The starting design was a 72-residue minibinder modelled against Gar1, a protein of the H/ACA RNA-protein complex, from the Asgard group.

Target sequence: MNLRRLGKVLHVSKTGSIILRTQKIPGIGTSVVDKSLDRIGTVSDVFGPVTHPYVAVSPANNVDTDRLVNRVLYLYEG

Starting binder sequence: MDEKLLEKFKSEFVLGKNGKNFIKLFVAVNYLVGTKSEEEIKELMVKEFGGVWDEPIVKLLAKDRIEFLKAQ

Here is the predicted structure of the unmutated complex.
Amino acid sequence: MNLRRLGKVLHVSKTGSIILRTQKIPGIGTSVVDKSLDRIGTVSDVFGPVTHPYVAVSPANNVDTDRLVNRVLYLYEG
Amino acid sequence: MDEKLLEKFKSEFVLGKNGKNFIKLFVAVNYLVGTKSEEEIKELMVKEFGGVWDEPIVKLLAKDRIEFLKAQ
Repeated sequence: MNLRRLGKVLHVSKTGSIILRTQKIPGIGTSVVDKSLDRIGTVSDVFGPVTHPYVAVSPANNVDTDRLVNRVLYLYEG
Repeated sequence: MDEKLLEKFKSEFVLGKNGKNFIKLFVAVNYLVGTKSEEEIKELMVKEFGGVWDEPIVKLLAKDRIEFLKAQ
């Protein structure tokens, strides 16, 4: 069970997706958590430069996505 | 667009769910580089692709594409 730094949230899209930039392409469907291990959502899309891609995270139910901007999120890889 | 340039683009970029529009943005930037400034290109791409991605993301994609082309 591994916790890996994903990156700092850049913004929330008009459709409610959490947008960030990272150093390594994560797997689609990987769980995303905050530093307290609270579930944030799942990786839904990856696009842009392969060495510094943009990642869209589909938020879990009842996540207040607007409060996540500038926060660091993590991949929860089992 | 040159097939070699497209192949190099595909090896250096992840296209994502909007891959066709990503390619269209790449082609459009290619035609504008050399005649328009980076800021003009960003604004033109927001007008064309702002329905596909939010404005901040379109501007970052355009910047990434300009940097890719300059490295060629």

The binder lay across several target strands and their adjoining loops. Its Glu12 and Val14 made backbone hydrogen bonds to target Val50 and Gly48, and its fourth helix rested against target Phe47 and Tyr54. All structures and outcomes here came from computation, with nothing measured in the laboratory.

The first mutant had aspartate in place of Glu12 and methionine in place of Phe22. Glu12, in the binder's first helix, held target Val50 through its backbone, while Phe22, in the second, touched target Phe47 and Gly48. Predicted binding improved greatly, and this mutant became the current lead. Both new residues kept those contacts. Binder Asp54 gained a hydrogen bond to target His11, while target Lys14 lost its salt bridge to that aspartate and its hydrogen bond to binder Gly50. Flexible methionine may have let the surfaces settle differently, but this mutant could not separate the two swaps.

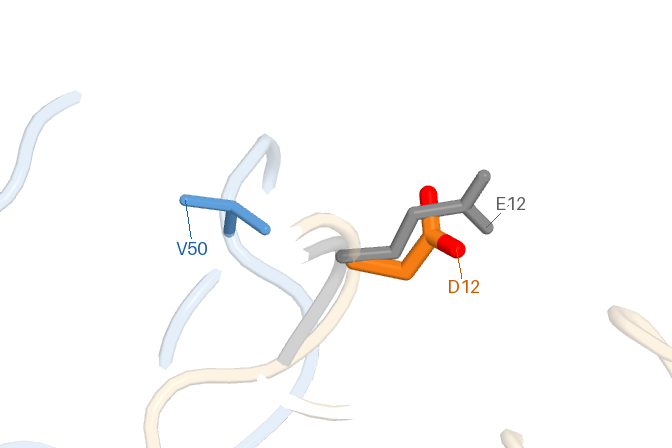
Aspartate in place of Glu12 near target Val50, with the old side chain gray, the new one orange and the target's residues blue. Throughout, dashed lines are the polar contacts of just the one model drawn; only those that persist from model to model count as bonds in the text.

Next came phenylalanine in place of Gly16, a binder loop residue that grazed target Asp45, Val46 and Phe47. The calculation strongly disfavored it. No reliable bound arrangement emerged, perhaps because the loop lacked room for a ring or needed a backbone shape that suits glycine.

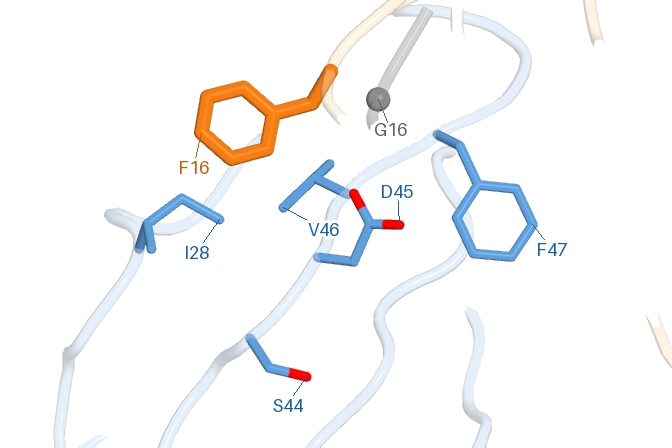
Phenylalanine in place of Gly16, with target Ile28, Ser44, Asp45, Val46 and Phe47.

Another mutant combined tryptophan in place of Asp12, the backbone partner of target Val50, with asparagine in place of Pro56, which brushed target His11 from the fourth helix. Predicted affinity fell. Trp12 kept the backbone bond and Asn56 settled against His11, but binder Trp53 lost contact with target Phe47. Either the added bulk or the loss of proline's rigidity could have been responsible.

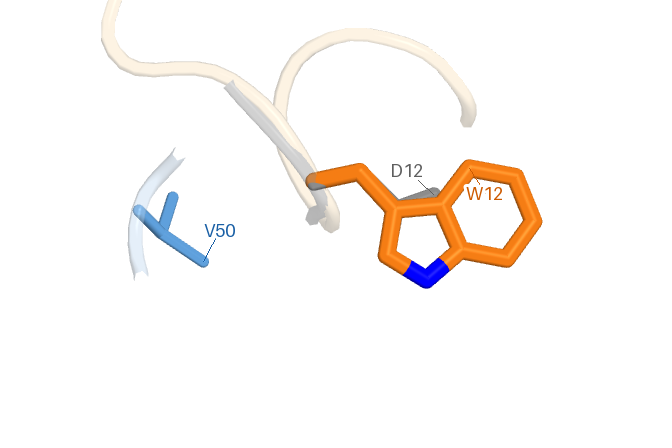
Tryptophan in place of Asp12, beside target Val50.

Glutamine was then put in place of Val14, a loop residue that touched target Ile25, Val46, Phe47 and Val50. Predicted binding was essentially unchanged, and the lead kept valine. Gln14 gave up Val50 but retained the other contacts and the backbone bond to target Gly48, suggesting that its methylene groups could stand in for much of valine's nonpolar surface.

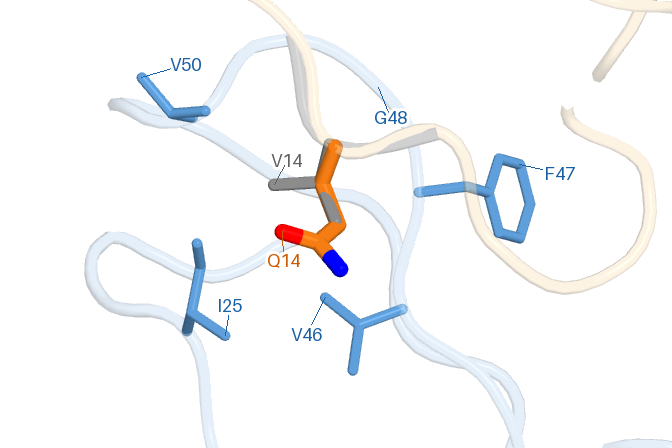
Glutamine in place of Val14, among target Ile25, Val46, Phe47, Gly48 and Val50.

Glutamate in place of Ser11 was paired with phenylalanine in place of Gly16. The serine, in the first helix, only skimmed target Val50, as the glycine did target Asp45 through Phe47. This was a far poorer predicted binder, and it could not be placed on the target with confidence. Phe16 alone had done the same, so the effect of Glu11 remained unknown.

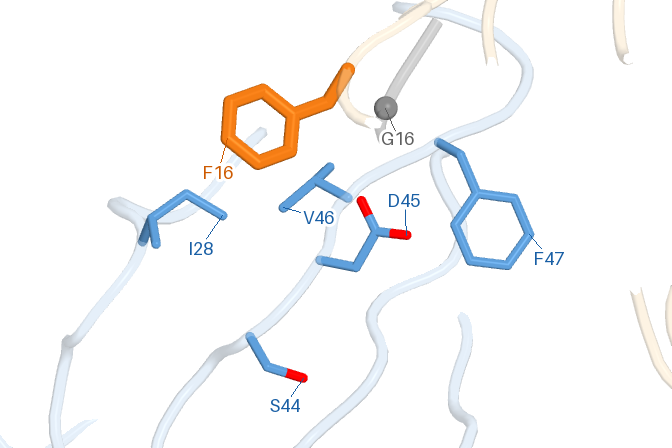
Phenylalanine in place of Gly16 in the double mutant, near target Ile28 and Ser44 through Phe47.

The next pair was leucine in place of Phe13 and phenylalanine in place of Leu61. Phe13 lay in a loop against target Gly48 and Pro49, and Leu61 met target Phe47 and Tyr54 from the fourth helix. The modelled interaction got much weaker. Leu13 no longer reached Pro49, while Phe61 kept both partners. Binder Trp53 and Ile57 came away from target Phe47, and binder Asp54 lost its bond to target His11. Either swap might have disturbed the fit around Phe47.

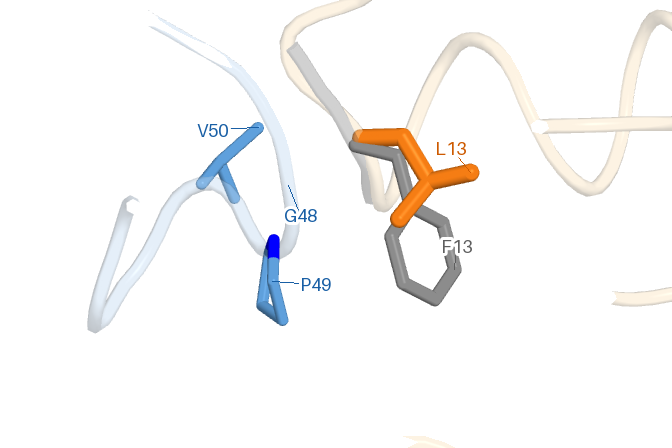
Leucine in place of Phe13, beside target Gly48, Pro49 and Val50.

Methionine was tried in place of Gly16, where the binder loop passed lightly over target Asp45, Val46 and Phe47. Predicted affinity dropped sharply, again leaving no trustworthy model of the complex. A flexible chain had fared like a rigid ring, which pointed to a need for glycine's small size or backbone freedom.

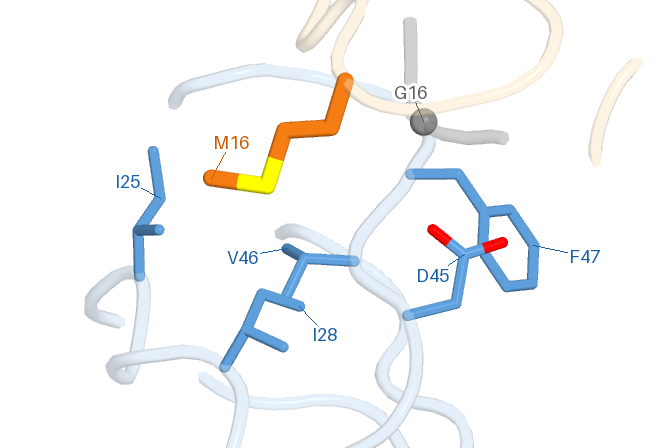
Methionine in place of Gly16, with target Ile25, Ile28, Asp45, Val46 and Phe47.

Histidine in place of Val14 altered the residue facing the nonpolar patch of target Ile25, Val46, Phe47 and Val50. Predicted binding was reduced. His14 kept all of valine's contacts and added target Pro53, but binder Trp53 left target Phe47. Since glutamine had been tolerated, the ring's shape was a likelier cause than its polarity.

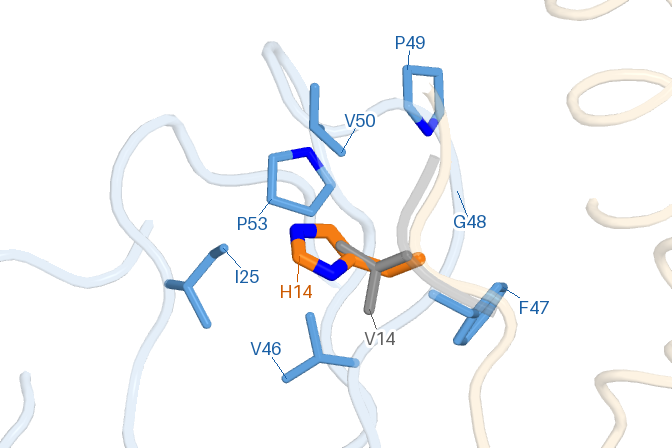
Histidine in place of Val14, with target Ile25, Val46 through Val50, and Pro53.

In the fourth helix, methionine went in place of Ile57, whose only steady partner in the current lead was target Phe47. The modelled interaction got stronger, and the swap was carried forward. Met57 touched target His11 and Tyr54 as well as Phe47. Binder Gly50 regained its backbone bond to target Lys14, although binder Trp53 lost Phe47. The longer, unbranched chain probably fitted more easily among the three target rings.

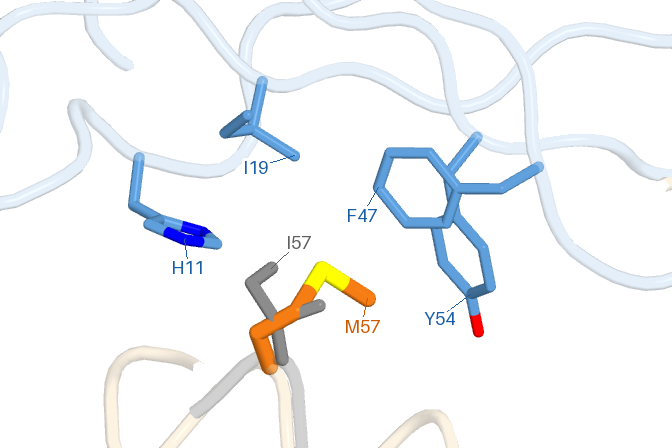
Methionine in place of Ile57, among target His11, Ile19, Phe47 and Tyr54.

The following mutant carried tyrosine in place of Leu15, a loop residue in glancing contact with target Val46 and Phe47. It was a poorer predicted binder than the current lead. Tyr15 only grazed Phe47, so the ring added no packing, but such faint contacts did not explain the decline.

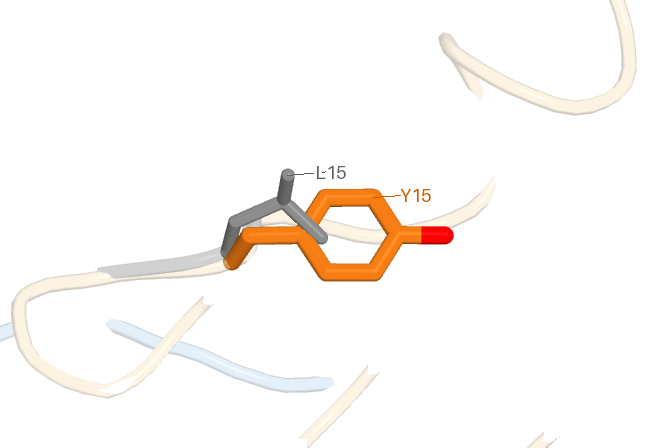
Tyrosine in place of Leu15 in the binder.

Phenylalanine in place of Leu61 was then tested alone, at the site facing target Phe47 and Tyr54. Predicted binding was greatly reduced. Phe61 touched both rings, but binder Met57 lost Phe47, and the hydrogen bonds from binder Lys17 to target Ser44 and from binder Gly50 to target Lys14 disappeared. Binder Asn18 picked up contacts with target Asp45 and Phe47. The larger side chain seemed to rearrange its neighbors, and it could have accounted for the earlier result with Leu13.

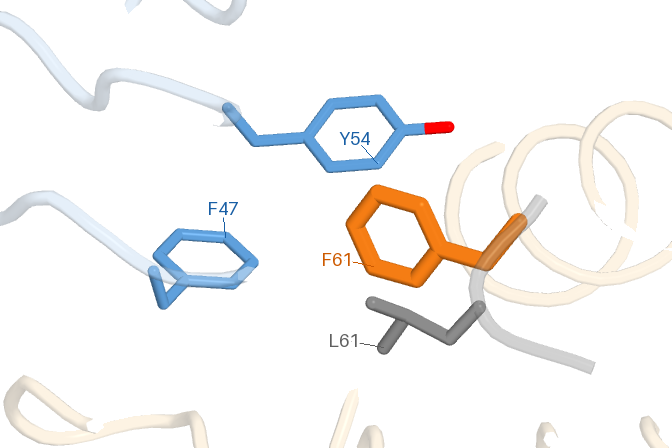
Phenylalanine in place of Leu61, beside target Phe47 and Tyr54.

One turn along the helix, valine went in place of Asp64. The aspartate formed a salt bridge with target Arg21, hydrogen-bonded to target Tyr54, and lay against that tyrosine and target Pro49. Predicted affinity fell steeply. Val64 preserved the packing, and binder Pro56 gained contact with target His11, but both polar links were gone. Nonpolar contact apparently could not replace the carboxylate.

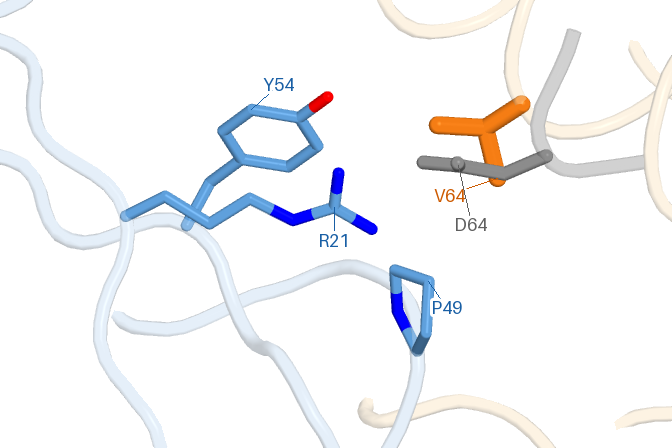
Valine in place of Asp64, with target Arg21, Pro49 and Tyr54.

Phenylalanine in place of Leu60 changed another fourth-helix residue that leaned on target Tyr54. The result was a much weaker modelled interaction. Phe60 reached target Leu10 and His11 in addition to Tyr54, while binder Gly50 lost its bond to target Lys14. The ring may have shifted the helix, touching more of the target while fitting it less well.

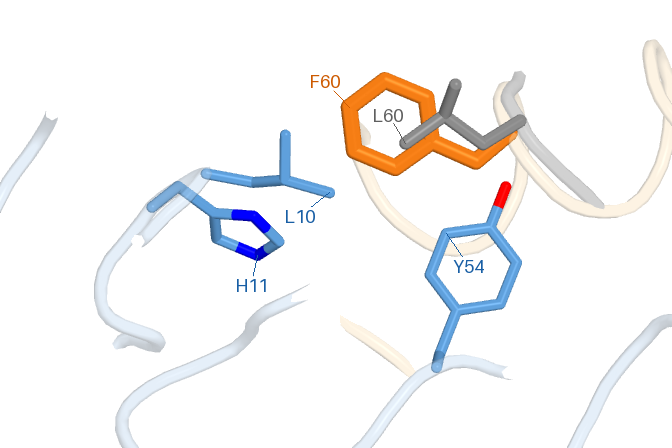
Phenylalanine in place of Leu60, near target Leu10, His11 and Tyr54.

Methionine was next put in place of Arg65, a fourth-helix residue with no lasting contact with the target. The calculation favored this mutant, which became the current lead. Met65 also stayed clear of the target, though binder Pro56 now rested on target His11. The contacts offered little explanation. Removing a positive charge beside binder Asp64 might have helped it pair with target Arg21.

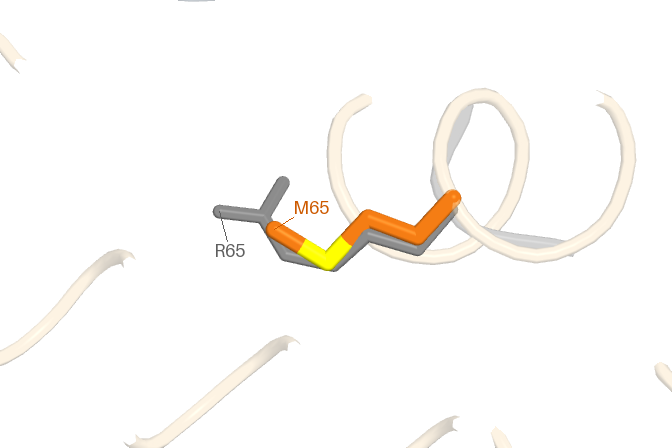
Methionine in place of Arg65 in the binder.

Isoleucine in place of Leu60 kept the size of the side chain touching target Tyr54 but moved its branch point. Predicted affinity declined. Ile60 still met the tyrosine, but binder Asp64 no longer packed against it, and binder Pro56 lost target His11. Together with the phenylalanine result, this suggested that leucine's particular shape mattered here.

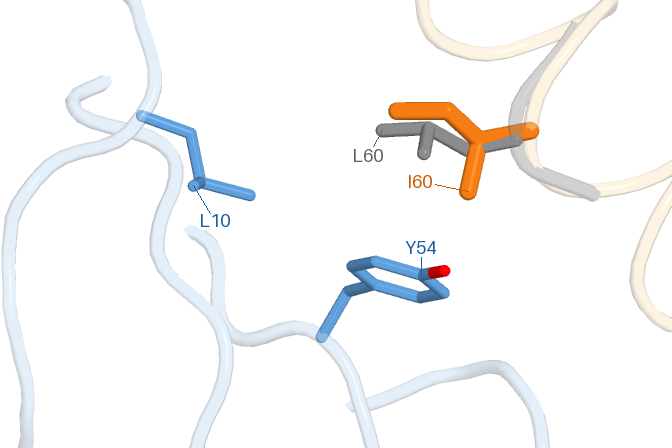
Isoleucine in place of Leu60, with target Leu10 and Tyr54.

Leucine was tried in place of Asp64, the partner of target Arg21, Pro49 and Tyr54. This swap was heavily disfavored by the calculation. Leu64 lay against Pro49 and Tyr54 without the salt bridge or hydrogen bond. Binder Leu61 also lost target Phe47 and Tyr54, and binder Pro56 lost target His11. Two differently shaped nonpolar residues had fared alike, making the missing carboxylate the likely common cause.

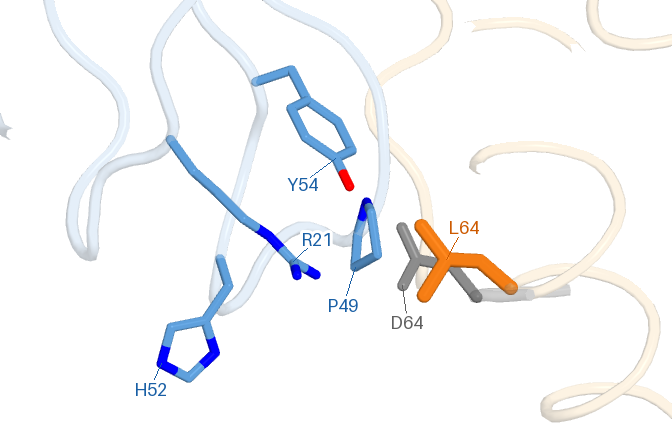
Leucine in place of Asp64, with target Arg21, Pro49, His52 and Tyr54.

Glutamate in place of Asp12 restored the starting residue at the backbone contact with target Val50. The modelled interaction stayed about the same, and the lead kept aspartate. Glu12 made the same backbone bond. The two acids thus seemed interchangeable, implying that Met22 had supplied most of the first mutant's gain, although this reversal was tested in a later background.

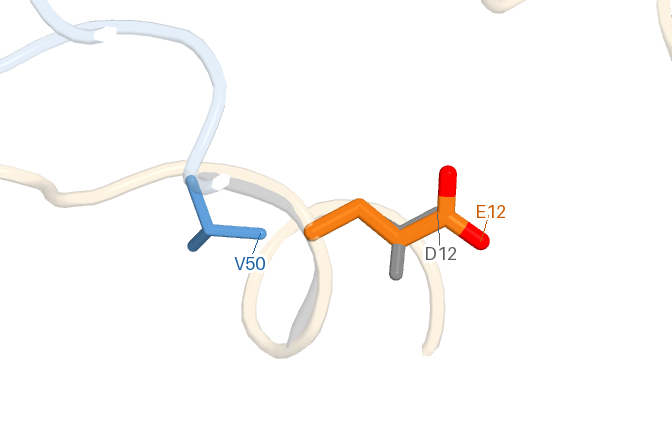
Glutamate in place of Asp12, beside target Val50.

The best design overall had aspartate in place of Glu12 and methionine in place of each of Phe22, Ile57 and Arg65. It was a far better predicted binder than the starting design, and its interface was modelled with confidence.

Final binder sequence: MDEKLLEKFKSDFVLGKNGKNMIKLFVAVNYLVGTKSEEEIKELMVKEFGGVWDEPMVKLLAKDMIEFLKAQ

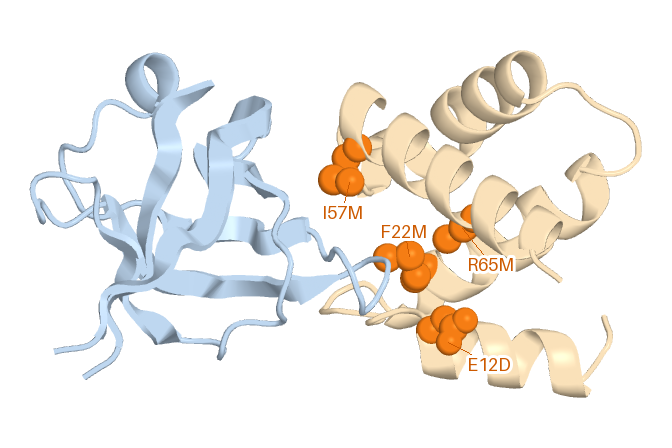
The whole final complex, with the target pale blue, the binder pale orange and the side chains that differ from the start as orange spheres.

Taken together, the predictions favored a binder that covered target Phe47 and Tyr54 with nonpolar, nonaromatic side chains: methionine at 57, leucine at 60 and 61, and probably methionine at 22. Beside that patch they favored aspartate at binder position 64, paired with target Arg21 and Tyr54. Methionine was preferred to arginine at 65, despite making no steady contact. Along the target's stretch from Ser44 to Val50, the favored designs made backbone hydrogen bonds from binder positions 12, 14 and 17, with either acidic residue at 12, valine or glutamine at 14, and glycine at 16. Binder Phe13 covered target Gly48 and Pro49, but was never varied alone.

The calculations argued against large side chains at binder position 16, nonpolar replacements for Asp64, and phenylalanine at 60 or 61. Less strongly, they disfavored isoleucine at 60, histidine at 14 and tyrosine at 15. On this surface, predicted binding appeared to depend more on side-chain shape and a well-placed charge than on added bulk.